# Redesigning a minibinder against an excisionase family protein

The target is a DNA-binding protein of the excisionase family from Bacillota, or possibly one domain of it.

Target sequence: MRQLRTDEKLLLSVEEAASLLGLSRSKFYLELDKGTFLSVRVGRSRRVPRQWLEDWVQGQIDHAQDRR

The starting minibinder, 90 residues long: MTRRESLDEFERLLDEIEPRAEGAEISEELLRRFFSALGKMHRAFRGSRLERRARRLVGIGVRIVEALLAAPNPRGHIDRARQVVRQLRQ

The two are predicted to dock like this:
Amino acid sequence: MRQLRTDEKLLLSVEEAASLLGLSRSKFYLELDKGTFLSVRVGRSRRVPRQWLEDWVQGQIDHAQDRR
Amino acid sequence: MTRRESLDEFERLLDEIEPRAEGAEISEELLRRFFSALGKMHRAFRGSRLERRARRLVGIGVRIVEALLAAPNPRGHIDRARQVVRQLRQ
Repeated sequence: MRQLRTDEKLLLSVEEAASLLGLSRSKFYLELDKGTFLSVRVGRSRRVPRQWLEDWVQGQIDHAQDRR
Repeated sequence: MTRRESLDEFERLLDEIEPRAEGAEISEELLRRFFSALGKMHRAFRGSRLERRARRLVGIGVRIVEALLAAPNPRGHIDRARQVVRQLRQ
């Protein structure tokens, strides 16, 4: 497979997005259905804006710090 | 970012893409700005009494992006988005 520069990629596949978060594809789709993550449809494929994943991760870090 | 600032940023993007903008192709920069603006609105209204309405606006914004990527005219989505923006500004 061709090497992709994932850190510069604007729209990630669901597989790429799940991998970045350490989630299975099935788990990521479950979270999409819940509305945890936002996505866009490009043709027949579903894509996840990289910025939305990064923002979500930062929010989780902030939330975990508040639980202490 | 304040709720007002998030709406202002989003409306500036709507102004740029209104039907008078003749570009048939969407630049990567425009998409990045759209995703940034939608994310900011989503976060700014989280937990507020307006969260449900803001989620509707974010959903319309996603449909605008999808329409632009598929090359249909997003005009109807833009009009609906402006109505919801007015509701959120009250």

The site combines hydrophobic side chains (Leu10, Leu11, Leu38, Val40, Pro49 and Trp52) with polar groups, including Asp55 and the backbone of Arg41. The binder meets it with its second and third helices. Structures and rankings alike come from computational prediction, not laboratory measurement.

Each variant is built on, and compared with, the best design so far, called the baseline.

## Leucine in place of Phe35

With leucine in place of Phe35, the design ranks about the same, so phenylalanine stays. From the binder's second helix, Phe35 packs against target Leu10, Leu11, Pro49 and Trp52, and its backbone hydrogen-bonds to Trp52. Leucine retains only Pro49, and binder His42 loses target Leu38. The contacts do not explain why this costs so little.

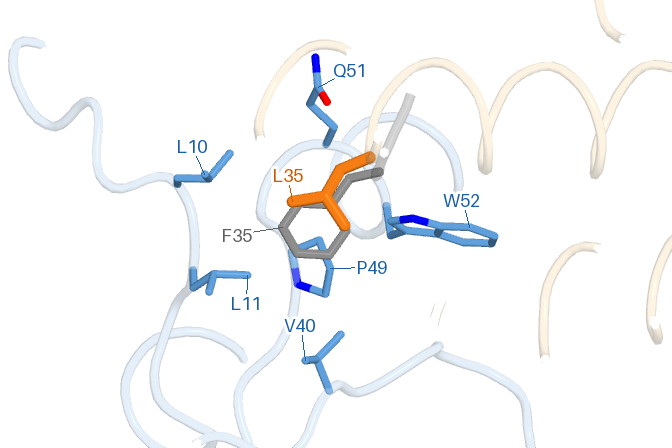
Leucine (orange) in place of Phe35 (gray), with target residues including Leu10, Pro49 and Trp52 in blue. In every panel, a dashed line is a polar contact in that particular model; the description keeps to bonds found in a majority of the models.

## Alanines in place of Val62 and Val65

Alanines in place of Val62 and Val65 rank higher and give a new baseline. Both lie in the third helix. Val62 rests against target Val40, whereas Ala62 only grazes target Leu38, Ser39 and Val40. Position 65 has no steady contact either way.

Elsewhere, binder Ser36 gains a hydrogen bond to target Asp55, and the two chains' Leu38 residues meet. Target Trp52 exchanges binder Phe35 and Leu38 for His42. Less bulk may let the helices settle differently, although this variant cannot separate the two substitutions.

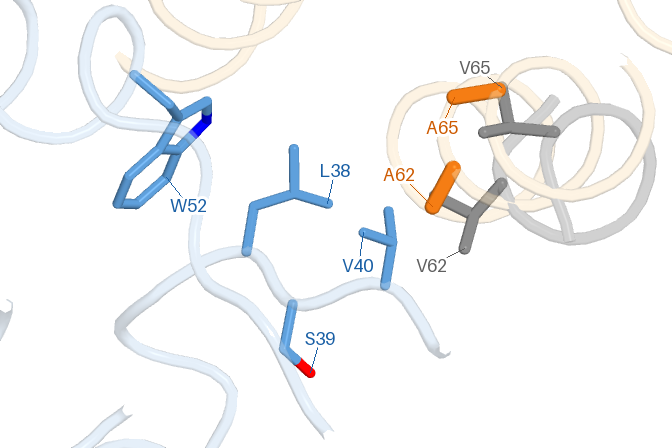
Alanines in place of Val62 and Val65, with target Leu38, Ser39, Val40 and Trp52.

## Asparagines in place of Phe35 and Arg43

The variant with asparagines in place of Phe35 and Arg43 ranks far lower and is dropped. In the baseline's second helix, Phe35 covers target Leu10, Leu11, Val40 and Pro49, while Arg43 touches target Gly59 and hydrogen-bonds to the Asp55 backbone. The variant cannot be placed reliably. A small amide should suit a hydrophobic patch poorly and also lacks arginine's reach, so either substitution could be responsible.

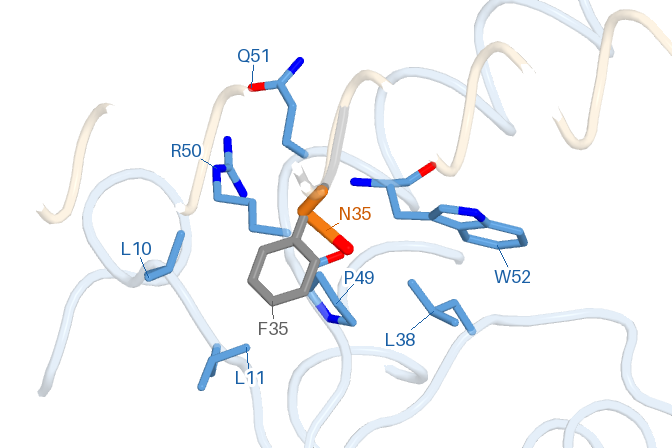
Asparagine in place of Phe35, overlaid on the baseline's pose, with target residues including Leu10, Leu11 and Pro49.

## Phenylalanine in place of Leu38

Phenylalanine in place of the binder's Leu38 leaves the ranking essentially unchanged and is not kept. Either side chain reaches target Leu38 from the second helix. Binder Arg43 gains a salt bridge to target Asp55, and binder Arg46 and Val58 meet target His63 and Leu38 respectively, while binder His42 loses target Trp52. Added contacts need not improve a design.

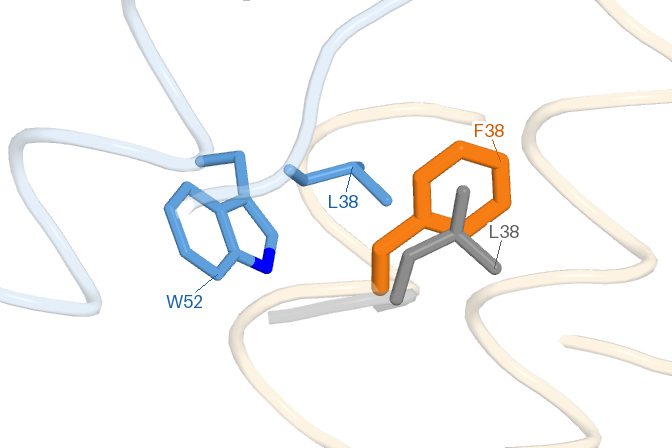
Phenylalanine in place of binder Leu38, with target Leu38 and Trp52.

## Alanine in place of Gly39

Alanine in place of Gly39 ranks higher and joins the baseline. Glycine, in the second helix, scarcely reaches target Trp52, but alanine's methyl group sits against it. Target Leu38 now contacts binder Ala62 instead of binder Leu38. The methyl plausibly fills a small gap, and alanine also favors a helix more than glycine does.

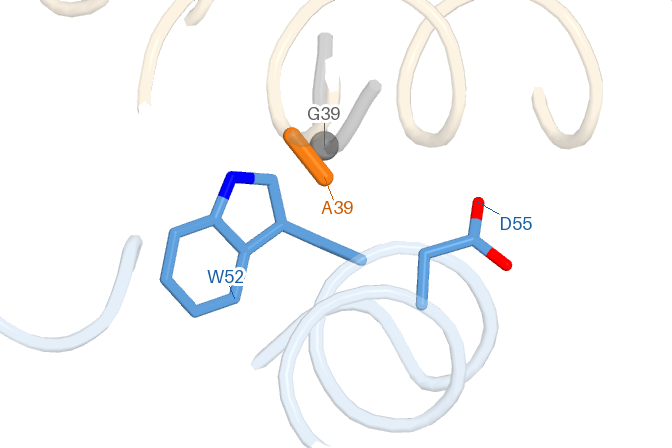
Alanine in place of Gly39, with target Trp52 and Asp55.

## Threonine in place of Ser27

Threonine in place of Ser27 ranks about level with the baseline, which stands. Neither side chain steadily engages the target from this loop, although binder Phe35 gains contact with target Leu38.

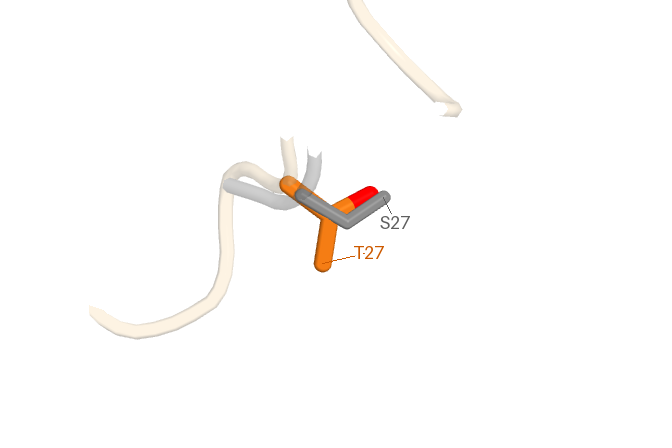
Threonine in place of Ser27, with no target residue near enough to draw.

## Lysine in place of His42

With lysine in place of His42, the design ranks lower, so histidine remains. Both lie against target Trp52 from the second helix, and lysine adds hydrogen bonds to the backbone of target Gly35 and Thr36. Binder Phe35 gains target Leu38, while binder Arg43 loses target Gly59. A flexible, charged chain may fit beside the tryptophan less well than a compact ring, despite the new bonds.

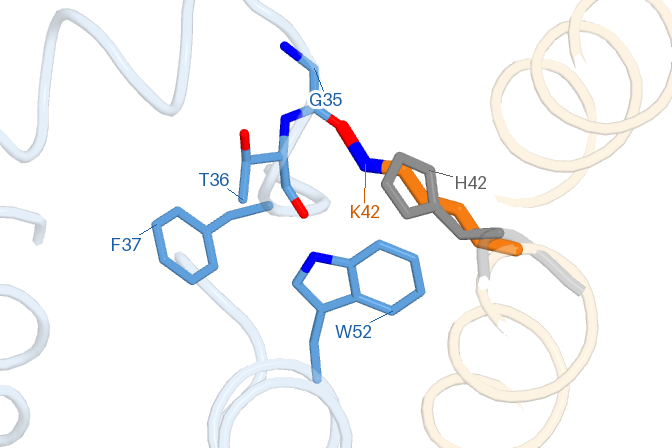
Lysine in place of His42, with target Gly35, Thr36, Phe37 and Trp52.

## Isoleucine in place of Leu69

The ranking holds steady with isoleucine in place of Leu69, and leucine is retained. In the third helix, leucine brushes target Leu11 and Val42, and isoleucine only Leu11. Binder Arg32 also picks up target Gln51. Such a peripheral position probably accommodates either shape.

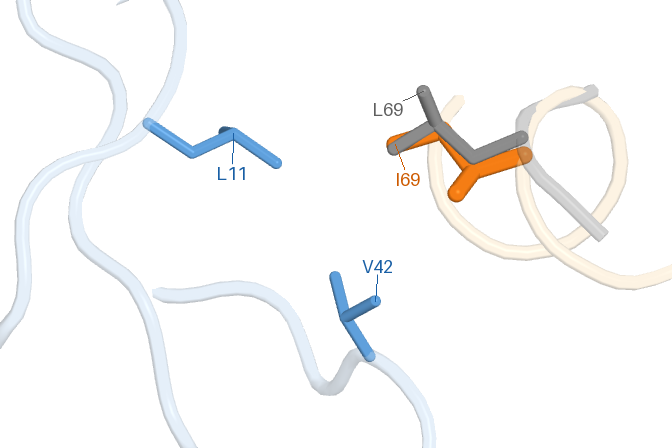
Isoleucine in place of Leu69, with target Leu11 and Val42.

## Valine in place of Ala62

Restoring valine in place of Ala62 ranks lower, and alanine stays. Valine touches target Val40 as well as alanine's partner, Leu38. Binder Ala39 and Val58 gain contacts too, but binder Ser36 loses its hydrogen bond to target Asp55, and binder Arg43 leaves target Gly59. This variant isolates position 62 and suggests that bulk here disturbs the seating of the neighboring helix.

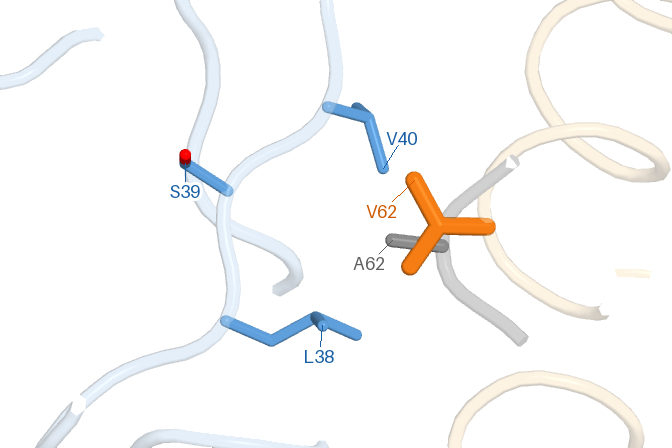
Valine in place of Ala62, with target Leu38, Ser39 and Val40.

## Isoleucine in place of Phe35, proline in place of Arg52

Combining isoleucine in place of Phe35 with proline in place of Arg52 ranks lower, and neither is kept. Of phenylalanine's target partners, Leu10, Leu11, Val40 and Pro49, isoleucine holds only Pro49. Binder position 52 has no steady contact before or after, but proline could distort the third helix. Leucine at position 35 sheds similar contacts without penalty, so lost packing alone is a doubtful explanation.

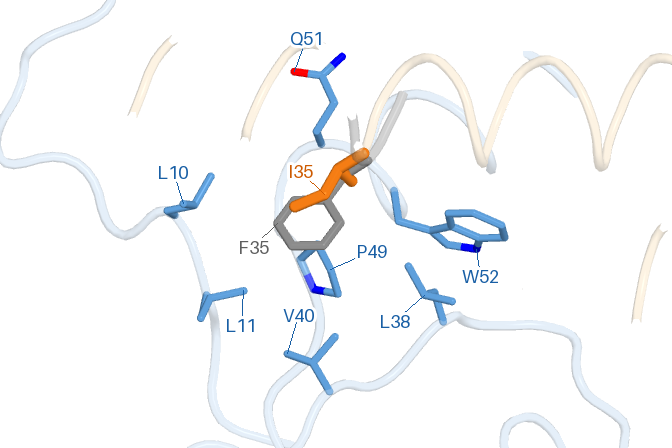
Isoleucine in place of Phe35, with target residues including Leu10, Leu11, Val40 and Pro49.

## Threonine in place of Ser27, aspartate in place of Arg46

Threonine in place of Ser27 together with aspartate in place of Arg46 ranks higher, and both are carried forward. Arg46 skims target Trp56 and Gln60, whereas neither new loop residue has a steady contact. Binder His42 now packs against target Thr36 and hydrogen-bonds to its backbone. Binder Arg32 gains target Gln51, and binder Phe35 loses target Leu10.

Threonine alone is neutral on the same baseline, which points to aspartate, alone or in combination. It may act indirectly, through charge or loop shape.

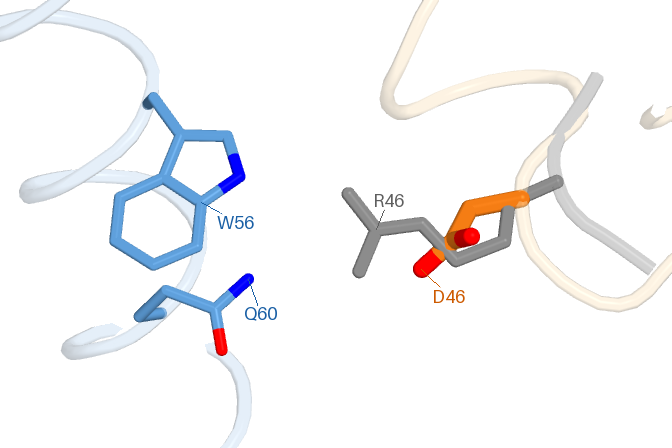
Aspartate in place of Arg46, with target Trp56 and Gln60.

## Glutamate in place of Asp79

Glutamate in place of Asp79 makes no clear difference to the ranking and is set aside. The substitution preserves the charge at a fourth-helix position that stays out of steady contact with the target. Elsewhere, binder Arg43 gains packing and a hydrogen bond with target His63.

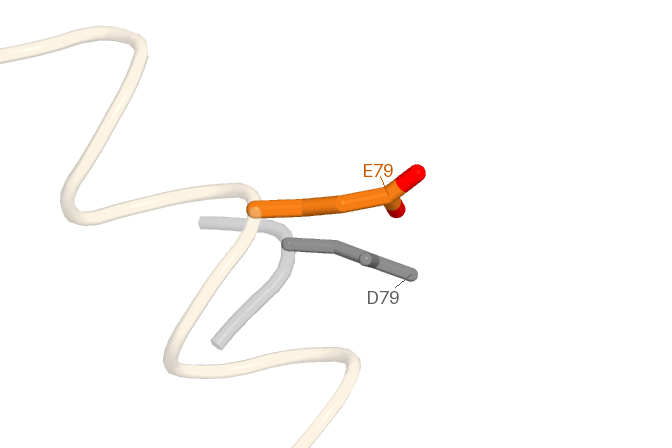
Glutamate in place of Asp79, with no target residue in drawing range.

## Aspartate in place of Glu28

A variant with aspartate in place of Glu28 ranks much like the baseline, which is kept. Both acids only graze target Leu10 from the second helix, so shortening the side chain probably sacrifices little. Binder Phe35 gains target Val40.

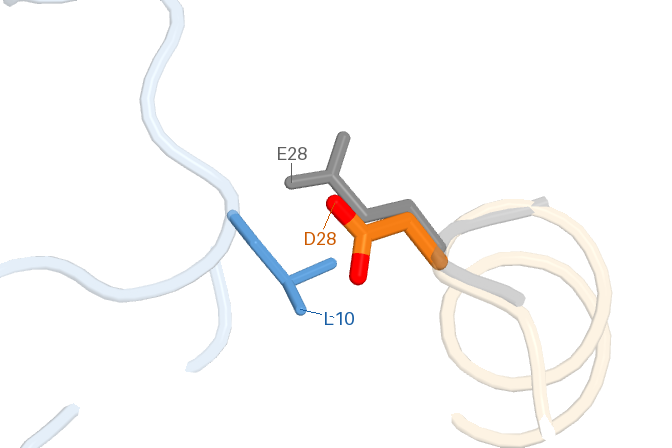
Aspartate in place of Glu28, with target Leu10.

## Arginine in place of Pro72

Arginine in place of Pro72 ranks higher and enters the baseline. Neither residue steadily contacts the target from this loop. Binder Glu28 settles against target Leu10, and binder Arg43 packs and hydrogen-bonds with target His63. Those His63 contacts also appear in the neutral Glu79 variant, so the cause of the gain remains unclear.

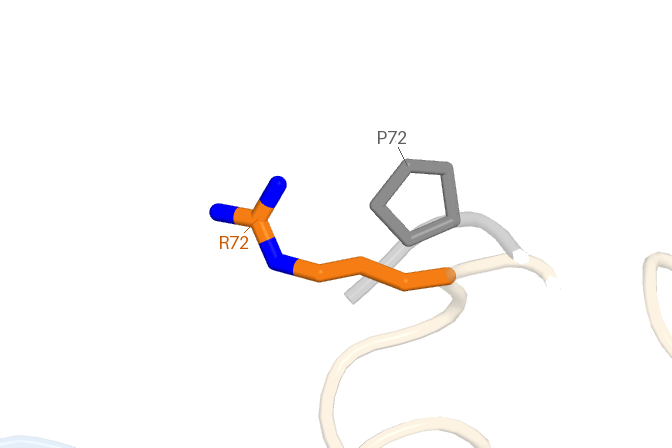
Arginine in place of Pro72, with no target residue close enough to show.

## Phenylalanine in place of Glu66

With phenylalanine in place of Glu66, the design ranks far lower and is discarded. From the third helix, glutamate lies against target Val40 and Arg41 and hydrogen-bonds to the Arg41 backbone. The variant has no dependable predicted arrangement. Phenylalanine cannot supply that bond, and its ring may also crowd the target's strand.

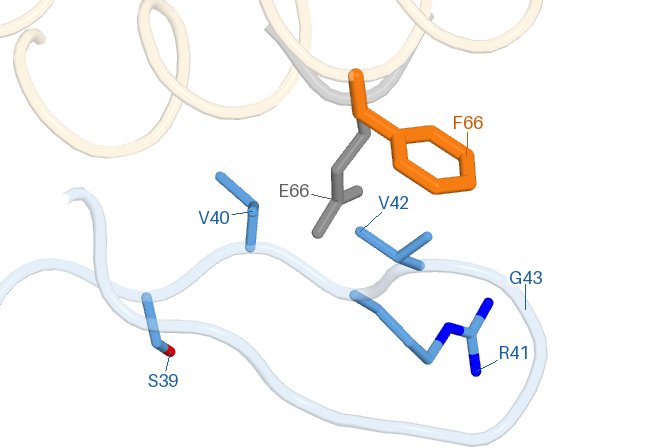
Phenylalanine in place of Glu66, with target Ser39 through Gly43.

## Serine in place of Ala39, methionine in place of His42

Serine in place of Ala39 plus methionine in place of His42 ranks lower, leaving the baseline intact. Serine preserves alanine's packing against target Trp52 and Asp55 and adds a hydrogen bond to Asp55. Methionine keeps target Trp52 but gives up histidine's Thr36 packing and its bonds to the Gly35 and Thr36 backbone. Losing that hold on the target loop may matter, as may a hydroxyl beside the tryptophan, but their effects cannot be separated.

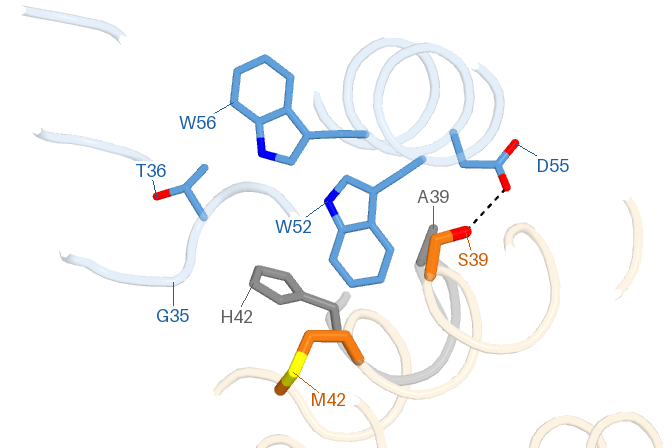
Serine in place of Ala39 and methionine in place of His42, with target Gly35, Thr36, Trp52, Asp55 and Trp56.

## The final design and what the target wants

The best design is the Arg72 variant, which also carries Thr27, Ala39, Asp46, Ala62 and Ala65. It ranks far higher than the start, and its interface is predicted with confidence.

Final sequence: MTRRESLDEFERLLDEIEPRAEGAEITEELLRRFFSALAKMHRAFDGSRLERRARRLVGIGARIAEALLAARNPRGHIDRARQVVRQLRQ

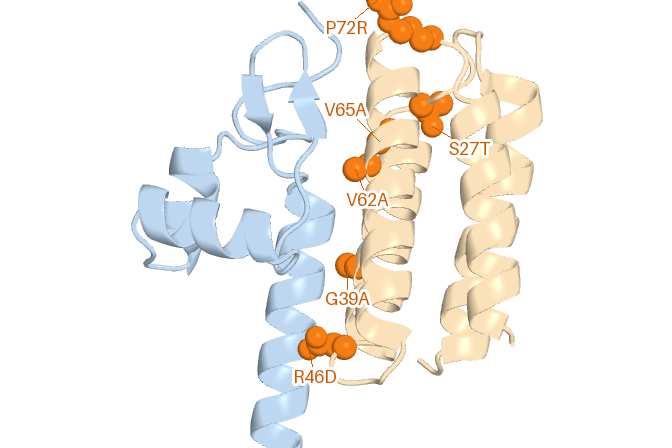
The final complex, with the target pale blue, the binder pale orange and side chains that differ from the start as orange spheres.

On the binder's second helix, the predictions favor a hydrophobic residue at position 35, facing the target patch around Pro49, where phenylalanine and leucine fare alike. Beside target Trp52, they favor alanine over glycine at 39, and histidine at 42, which combines ring packing with hydrogen bonds to the target's backbone. Polar Ser36 and Arg43 complete this face by bonding to target Asp55 and His63 respectively.

On the third helix, they favor a small alanine at 62, against target Leu38, and glutamate at 66 to accept a hydrogen bond from the target's Arg41 backbone. In the binder's loops, Asp46 and Arg72 appear to help indirectly.

The predictions disfavor valine at 62, lysine at 42 and especially phenylalanine at 66. They also disfavor the pairings of Asn35 with Asn43, Ile35 with Pro52, and Ser39 with Met42, without showing which member is responsible. Overall, they reward a close fit with backbone hydrogen bonds preserved, rather than simply more contact.